# Fitting a minibinder to a greasy patch with a charged rim

How do you cover a few hydrophobic side chains when nearly everything around them carries a charge? At this helical site, isoleucine, methionine and proline lay among glutamates and arginines, so a binder had to bury the former without leaving the latter short of water or partners. The target was a proteasome assembly chaperone family protein from a Thorarchaeota archaeon, and the binder had 64 residues.

Target sequence: MEDINDFEMTSSRGPIKFRVMHLENGLVVFISGGSGFRLGPTVVSIPASQYRSSPTSTGLLGSEPDSIMVRIMAERIAAWTNRACMVVATVNDLDRELTMEILNALRDHLLT

Starting binder: MLSISDVEKMDIEQLEIAIDEIRKGLVSMGLDPSVSQKEFNKAVKYNVKVINRAKKLLAEKLAQ

The binder presented its second and third helices and the loop between them. Each mutant was built from the running best and compared with it. All structures and effects described here were predicted by computer, and none was measured.

## 1. L26G

We begin in the binder's second helix, where L26 rested against the target's I68. The change L26G was predicted to be severely damaging, and the mutant had no reliable placement on the target. Glycine removes the hydrophobic side chain and favors helices poorly, so both packing and helix stability probably suffered.

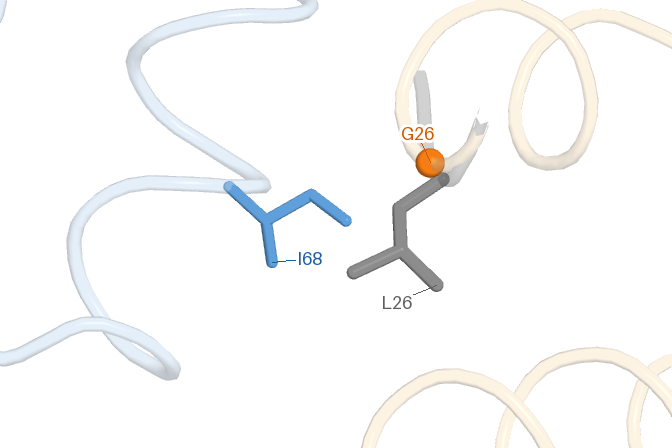
L26G beside the target's I68, with the old side chain in gray, the new one in orange and target residues in blue. Dashes in these pictures mark polar contacts in a single prediction; some don't hold up in repeat predictions, and the text doesn't count them.

## 2. V27I and D32G

Next door, V27 lay against the target's R71 and I72, while D32 in the loop hydrogen-bonded through its backbone to the target's R96. Together, V27I and D32G came out behind in the prediction, with the binding geometry uncertain. Isoleucine may have crowded the contact, or glycine may have loosened the loop.

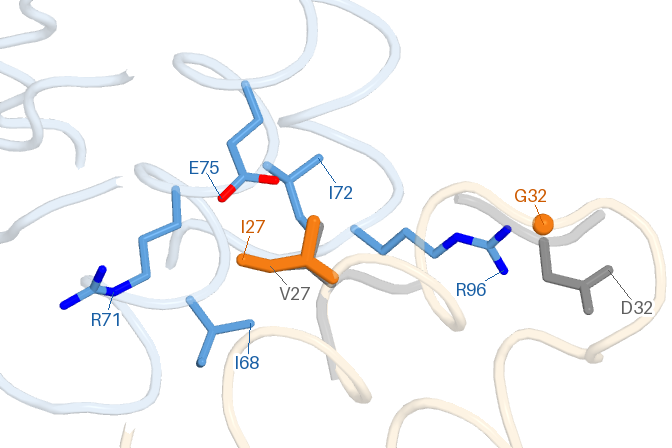
V27I and D32G with the target's I68, R71, I72, E75 and R96.

## 3. K24L

The binder's K24, in the second helix, only grazed the target's P55. K24L was predicted to bind worse, and the leucine found no consistent partner. So small a contact hardly explains the loss.

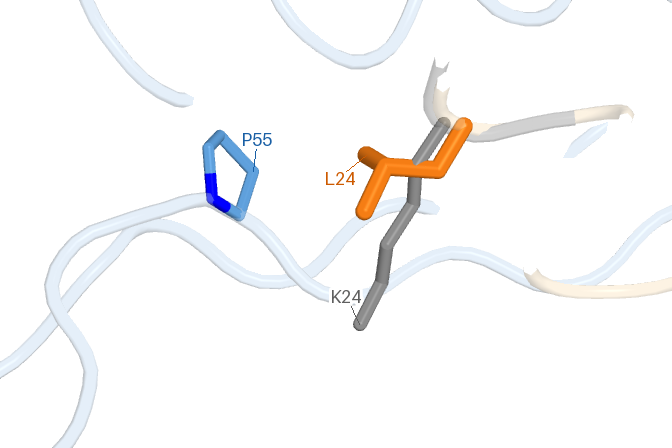
K24L near the target's P55.

## 4. V44F

Now cross to the third helix, where V44 just reached the target's P65. V44F was predicted to strengthen binding and became the running best. The ring spread across the target's P65, I68 and M69, apparently covering hydrophobic surface that valine was too short to reach. Elsewhere, the binder's M29 gained a backbone hydrogen bond to R96, while its R23 lost packing against R71 and its V48 against E64.

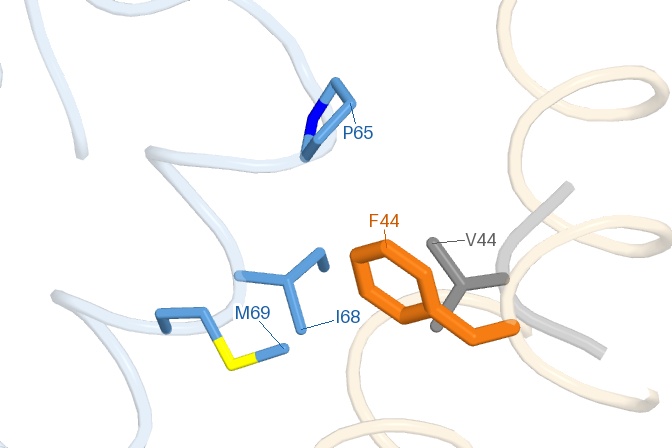
V44F with the target's P65, I68 and M69.

## 5. E21R, P33E and S36P

This mutant combined E21R in the second helix with P33E and S36P in the loop. Of the old residues, only S36 had a steady contact, a backbone hydrogen bond to the target's R96. The trio came out ahead in the prediction and was carried forward. R21 made no lasting contact, and E33 and P36 merely brushed R96, so the contacts did not explain the gain. Moving the proline may have changed the loop's preferred shape.

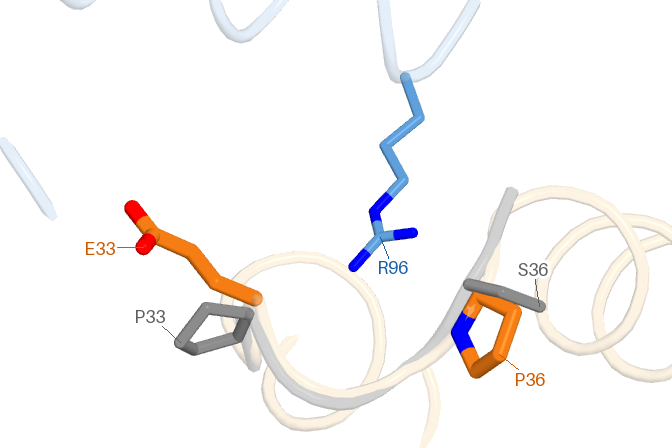
S36P and P33E near the target's R96.

## 6. L31D, E33M and K55W

The binder's L31, at the end of the second helix, leaned on the target's I72 and R76. E33 skimmed R96, and K55 in the third helix formed a salt bridge with the target's E64. With L31D, E33M and K55W, the mutant was predicted to bind much worse and had no dependable pose. A short carboxylate beside I72 and the loss of the lysine's charge were both plausible causes.

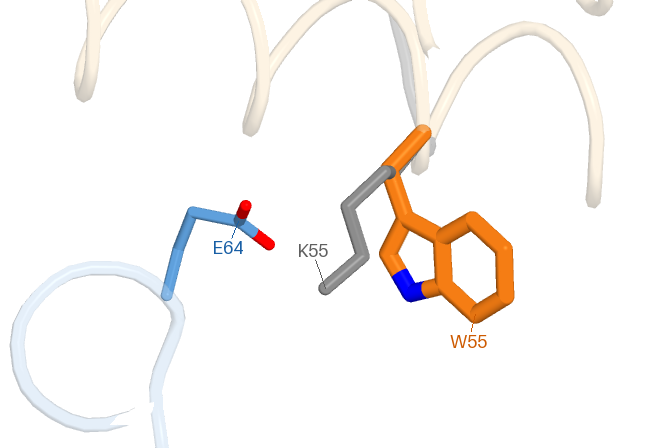
K55W by the target's E64, with the mutant laid onto the earlier design's pose.

## 7. L31Q, Q37N and N52R

Here L31Q replaced the same leucine over I72 and R76. In the third helix, Q37N shortened a side chain lying against the target's R96, and N52R replaced one that scarcely met E64. The set was predicted to be tolerated, with no real gain, and the running best stood.

Q31 kept both packing partners and hydrogen-bonded to R76. N37 hydrogen-bonded to R96 and touched the target's E97, R52 grazed P65, and the binder's V27 picked up I68. These new contacts may have been worth little, or been offset by a cost.

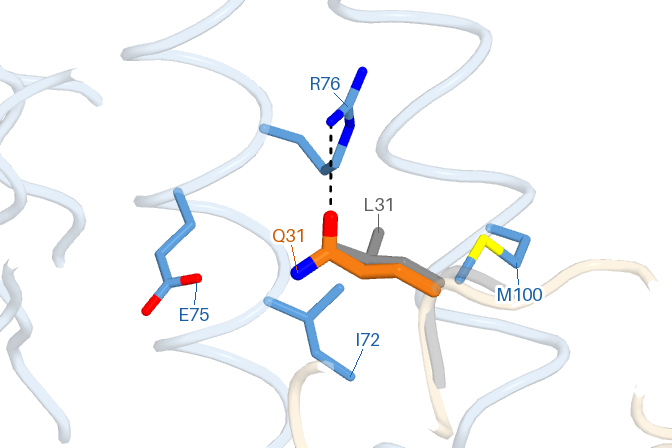
L31Q among the target's I72, E75, R76 and M100.

## 8. R23Q, G30A and Q37N

The binder's R23, in the second helix, made a salt bridge with E64 and packed along I68, close to the like charge of the target's R71. G30 offered its backbone to R96, and Q37 rested on that same arginine. R23Q, G30A and Q37N together fell far behind in the prediction.

Q23 kept I68 but held E64 with only a hydrogen bond. A30 retained the backbone bond and now met I72, while N37 hydrogen-bonded to R96. The lost charge pair or a methyl group in a tight space could have been responsible.

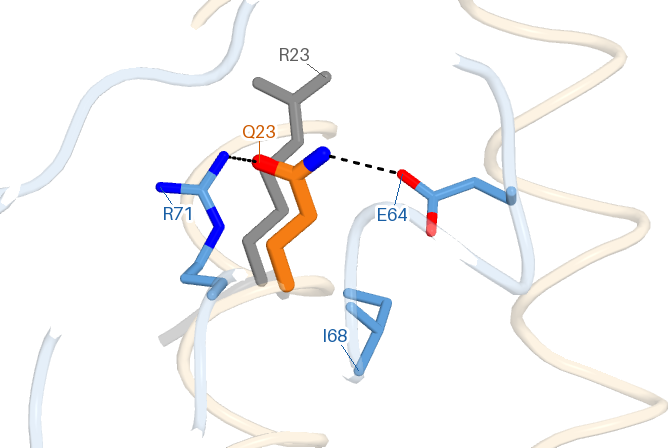
R23Q with the target's E64, I68 and R71.

## 9. E33K and V48A

E33K reversed a loop charge at the fringe of the target's R96, and V48A trimmed a third-helix residue that sat on P65. The pair was predicted to weaken binding sharply. K33 still brushed R96 and A48 still met P65, so the contacts offered little explanation. Repulsion from the arginine or thinner cover over the proline might have contributed.

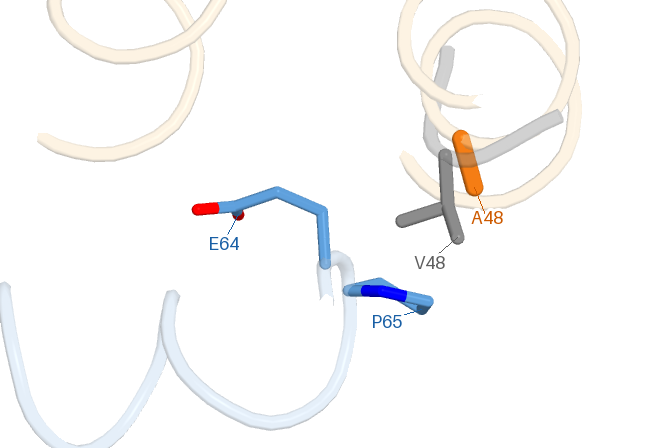
V48A beside the target's E64 and P65.

## 10. L31Q and Q37N

We return to the binder's L31, over I72 and R76, and Q37, against R96. L31Q and Q37N, this time with N52 retained, were predicted to be advantageous and gave the new running best.

Q31 preserved the packing and hydrogen-bonded to the target's E75. N37 hydrogen-bonded to both R96 and E97 and packed against E97, while R23 added packing on E64. Amides can both donate and accept hydrogen bonds, which probably suited this rim of mixed charge, although the two changes shared the credit. Mutant 7 differed only by N52R, suggesting that the arginine had cancelled their benefit.

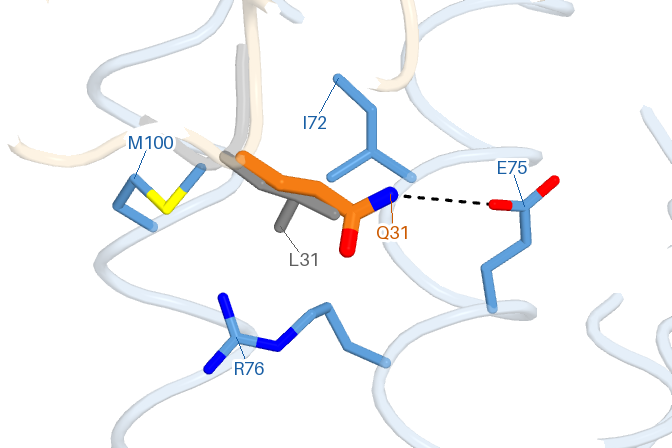
L31Q with the target's I72, E75, R76 and M100.

## 11. V27K and N37K

By now V27 was nestled against the target's I68, R71 and I72, and N37 bridged R96 and E97. Putting in two lysines, V27K and N37K, was predicted to be highly damaging and left the placement unresolved. Each would bring positive charge toward a target arginine, and K27 would also intrude on hydrophobic surface, so either could have been at fault.

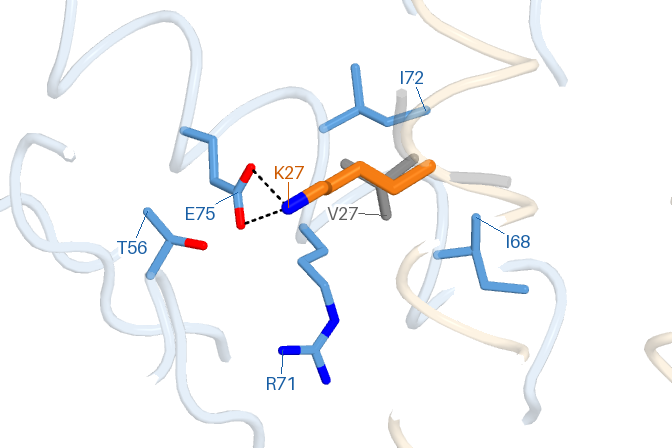
V27K with the target's T56, I68, R71, I72 and E75.

## 12. R23Q, D32N and E33N

R23Q, D32N and E33N neutralized three binder charges: the arginine on E64 and I68, the aspartate whose backbone held R96, and the glutamate just touching R96. The mutant came out behind in the prediction.

Q23 again stayed on I68 and traded the salt bridge for a hydrogen bond. N32 kept the backbone bond, N33 had no steady contact, and N37 lost its hydrogen bond to E97. Weaker charge complementarity at both ends of the site was a likely reason.

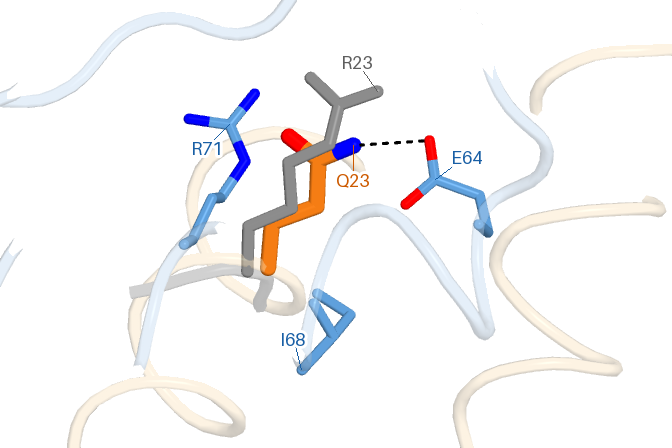
R23Q beside the target's E64, I68 and R71.

## 13. V27A, E33K and F40L

V27A shrank the binder's contact with I68, R71 and I72, and E33K reversed the charge near R96. F40L removed a third-helix ring that lay against the target's M69 and R96. The prediction put this mutant far behind, without a trustworthy pose. Two smaller side chains may have left the hydrophobic patch poorly covered, though the lysine could also have mattered.

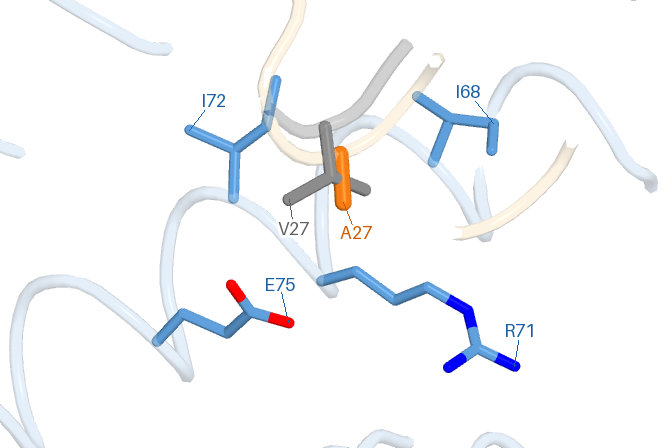
V27A with the target's I68, R71, I72 and E75, the mutant being laid onto the earlier design's pose.

## 14. G30S

The binder's G30 held the target's R96 through a backbone hydrogen bond. G30S, on its own, was predicted to weaken binding greatly. The bond survived and serine met I72, but neighboring Q31 lost both I72 and its hydrogen bond to E75, and R23 lost its packing on E64. Even a small side chain seemed to act as a wedge here, a reading that also fit the alanine in mutant 8.

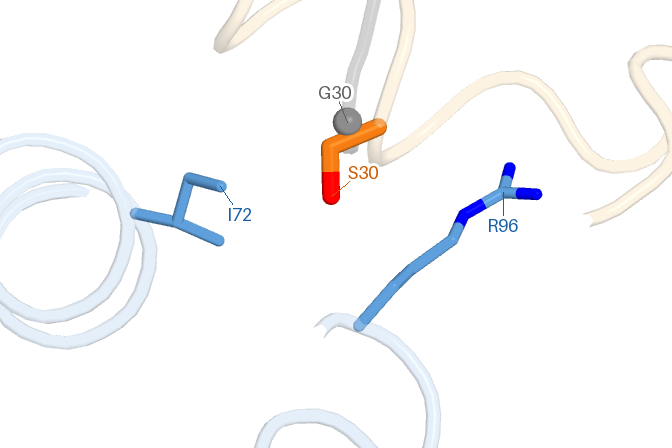
G30S with the target's I72 and R96.

## 15. P36F, F40Y and K55H

P36 lightly touched the target's R96, F40 lay against M69 and R96, and K55 paired with E64. The combination P36F, F40Y and K55H was predicted to bind far worse, and no convincing arrangement emerged. A more flexible loop, a hydroxyl pushed into the interface, or a largely uncharged histidine facing E64 could each have contributed.

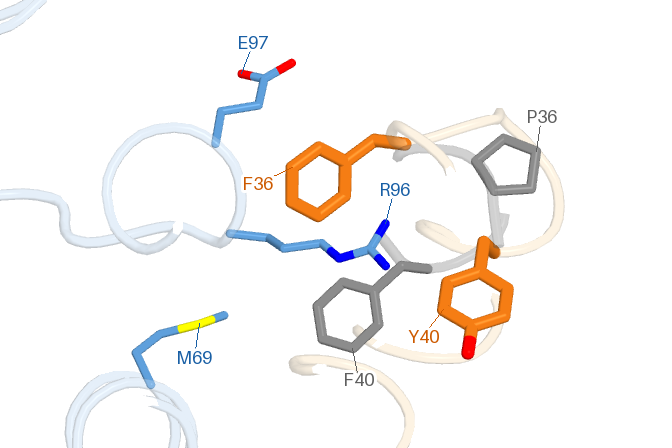
F40Y and P36F with the target's M69, R96 and E97, the mutant being laid onto the earlier design's pose.

## 16. F44I and I51T

Along the third helix, F44 covered the target's P65, I68 and M69, and I51 packed against E64. F44I with I51T was predicted to be very damaging. I44 kept I68 and M69 but missed P65, and T51 had no lasting contact. R23 also lost packing on E64, as did N37 on E97. The smaller side chains probably reached too little of the target.

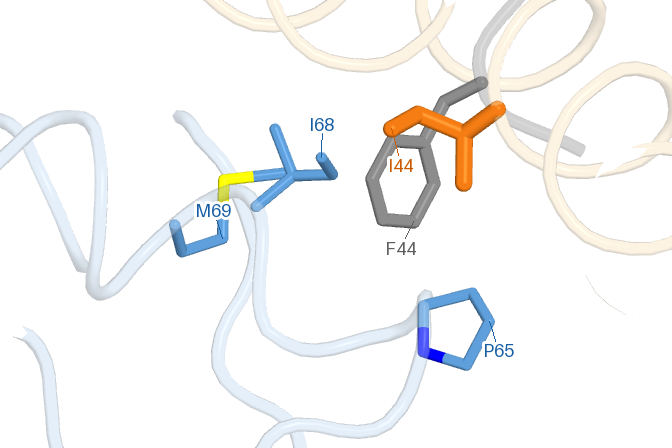
F44I with the target's P65, I68 and M69.

## 17. N37D

The binder's N37 hydrogen-bonded to the target's R96 and E97. N37D was predicted to be tolerated, coming out about level, and asparagine was retained. Aspartate formed a salt bridge with R96 but gave up E97, and R23 lost its packing on E64. A stronger attraction to the arginine apparently balanced the lost glutamate contact.

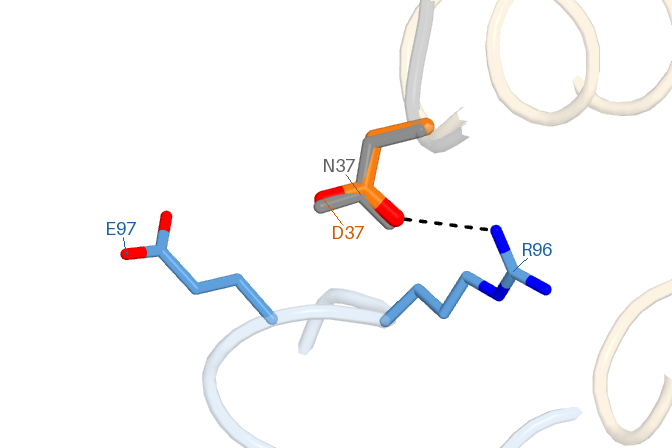
N37D with the target's R96 and E97.

## 18. D32S and F44N

D32S altered a loop residue whose backbone bound R96, and F44N replaced the ring over P65, I68 and M69. This mutant came out far behind in the prediction.

S32 kept the backbone bond, but N44 reached only I68. R23 moved its salt bridge from the target's E64 to D66 and packed on R71, I51 met D66, and Q31 lost its bond to E75. A small polar residue on the hydrophobic patch was the likelier cause, although the loop change could not be excluded.

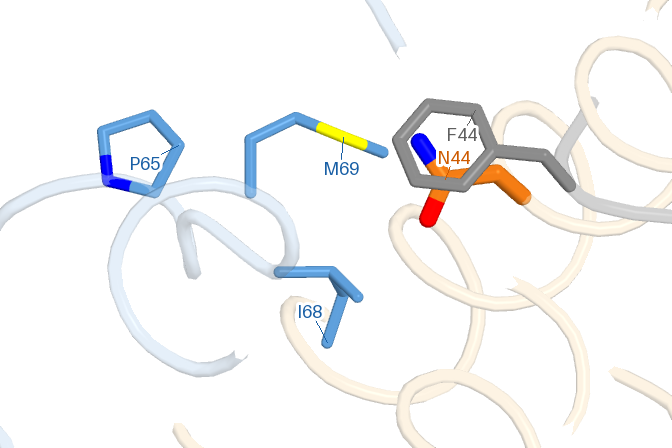
F44N with the target's P65, I68 and M69.

## What this target asked of a binder

The best design overall was mutant 10, carrying E21R, L31Q, P33E, S36P, Q37N and V44F. It was predicted to bind far better than the start, with a confidently modelled interface.

Final binder: MLSISDVEKMDIEQLEIAIDRIRKGLVSMGQDESVPNKEFNKAFKYNVKVINRAKKLLAEKLAQ

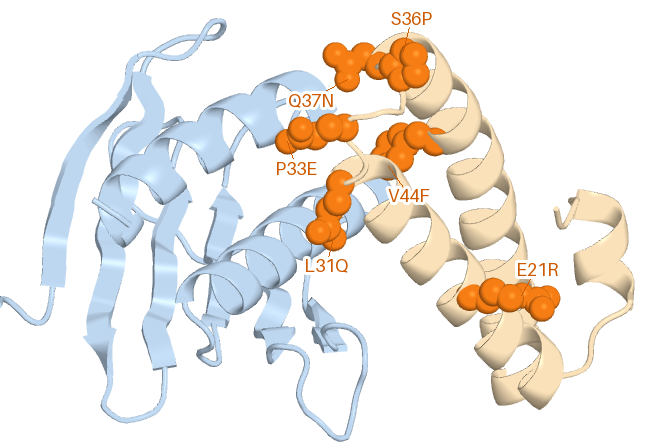
The final complex, with the target in pale blue, the binder in pale orange and side chains that differ from the start as orange spheres.

The predictions favored full hydrophobic cover over the target's P65, I68, M69 and I72. The clearest evidence was for the binder's aromatic F44 and its L26. V27, F40 and V48 completed that surface, though they were only changed alongside other positions. Binder position 30 favored glycine, apparently for lack of room.

At the rim, the predictions favored matching polar partners. The binder's R23 and K55 paired with the target's E64, with I51 packed alongside, and Q31 combined packing with a hydrogen bond to E75. The target's R96 was held by the backbone at binder positions 30, 32 and 35, and by either asparagine or aspartate at 37.

The predictions argued against shrinking the hydrophobic side chains, adding a side chain at 30, or placing leucine at 24 or arginine at 52. Less certainly, since these changes came in groups, they also disfavored removing positive charge opposite E64 or bringing lysine near the target's arginines.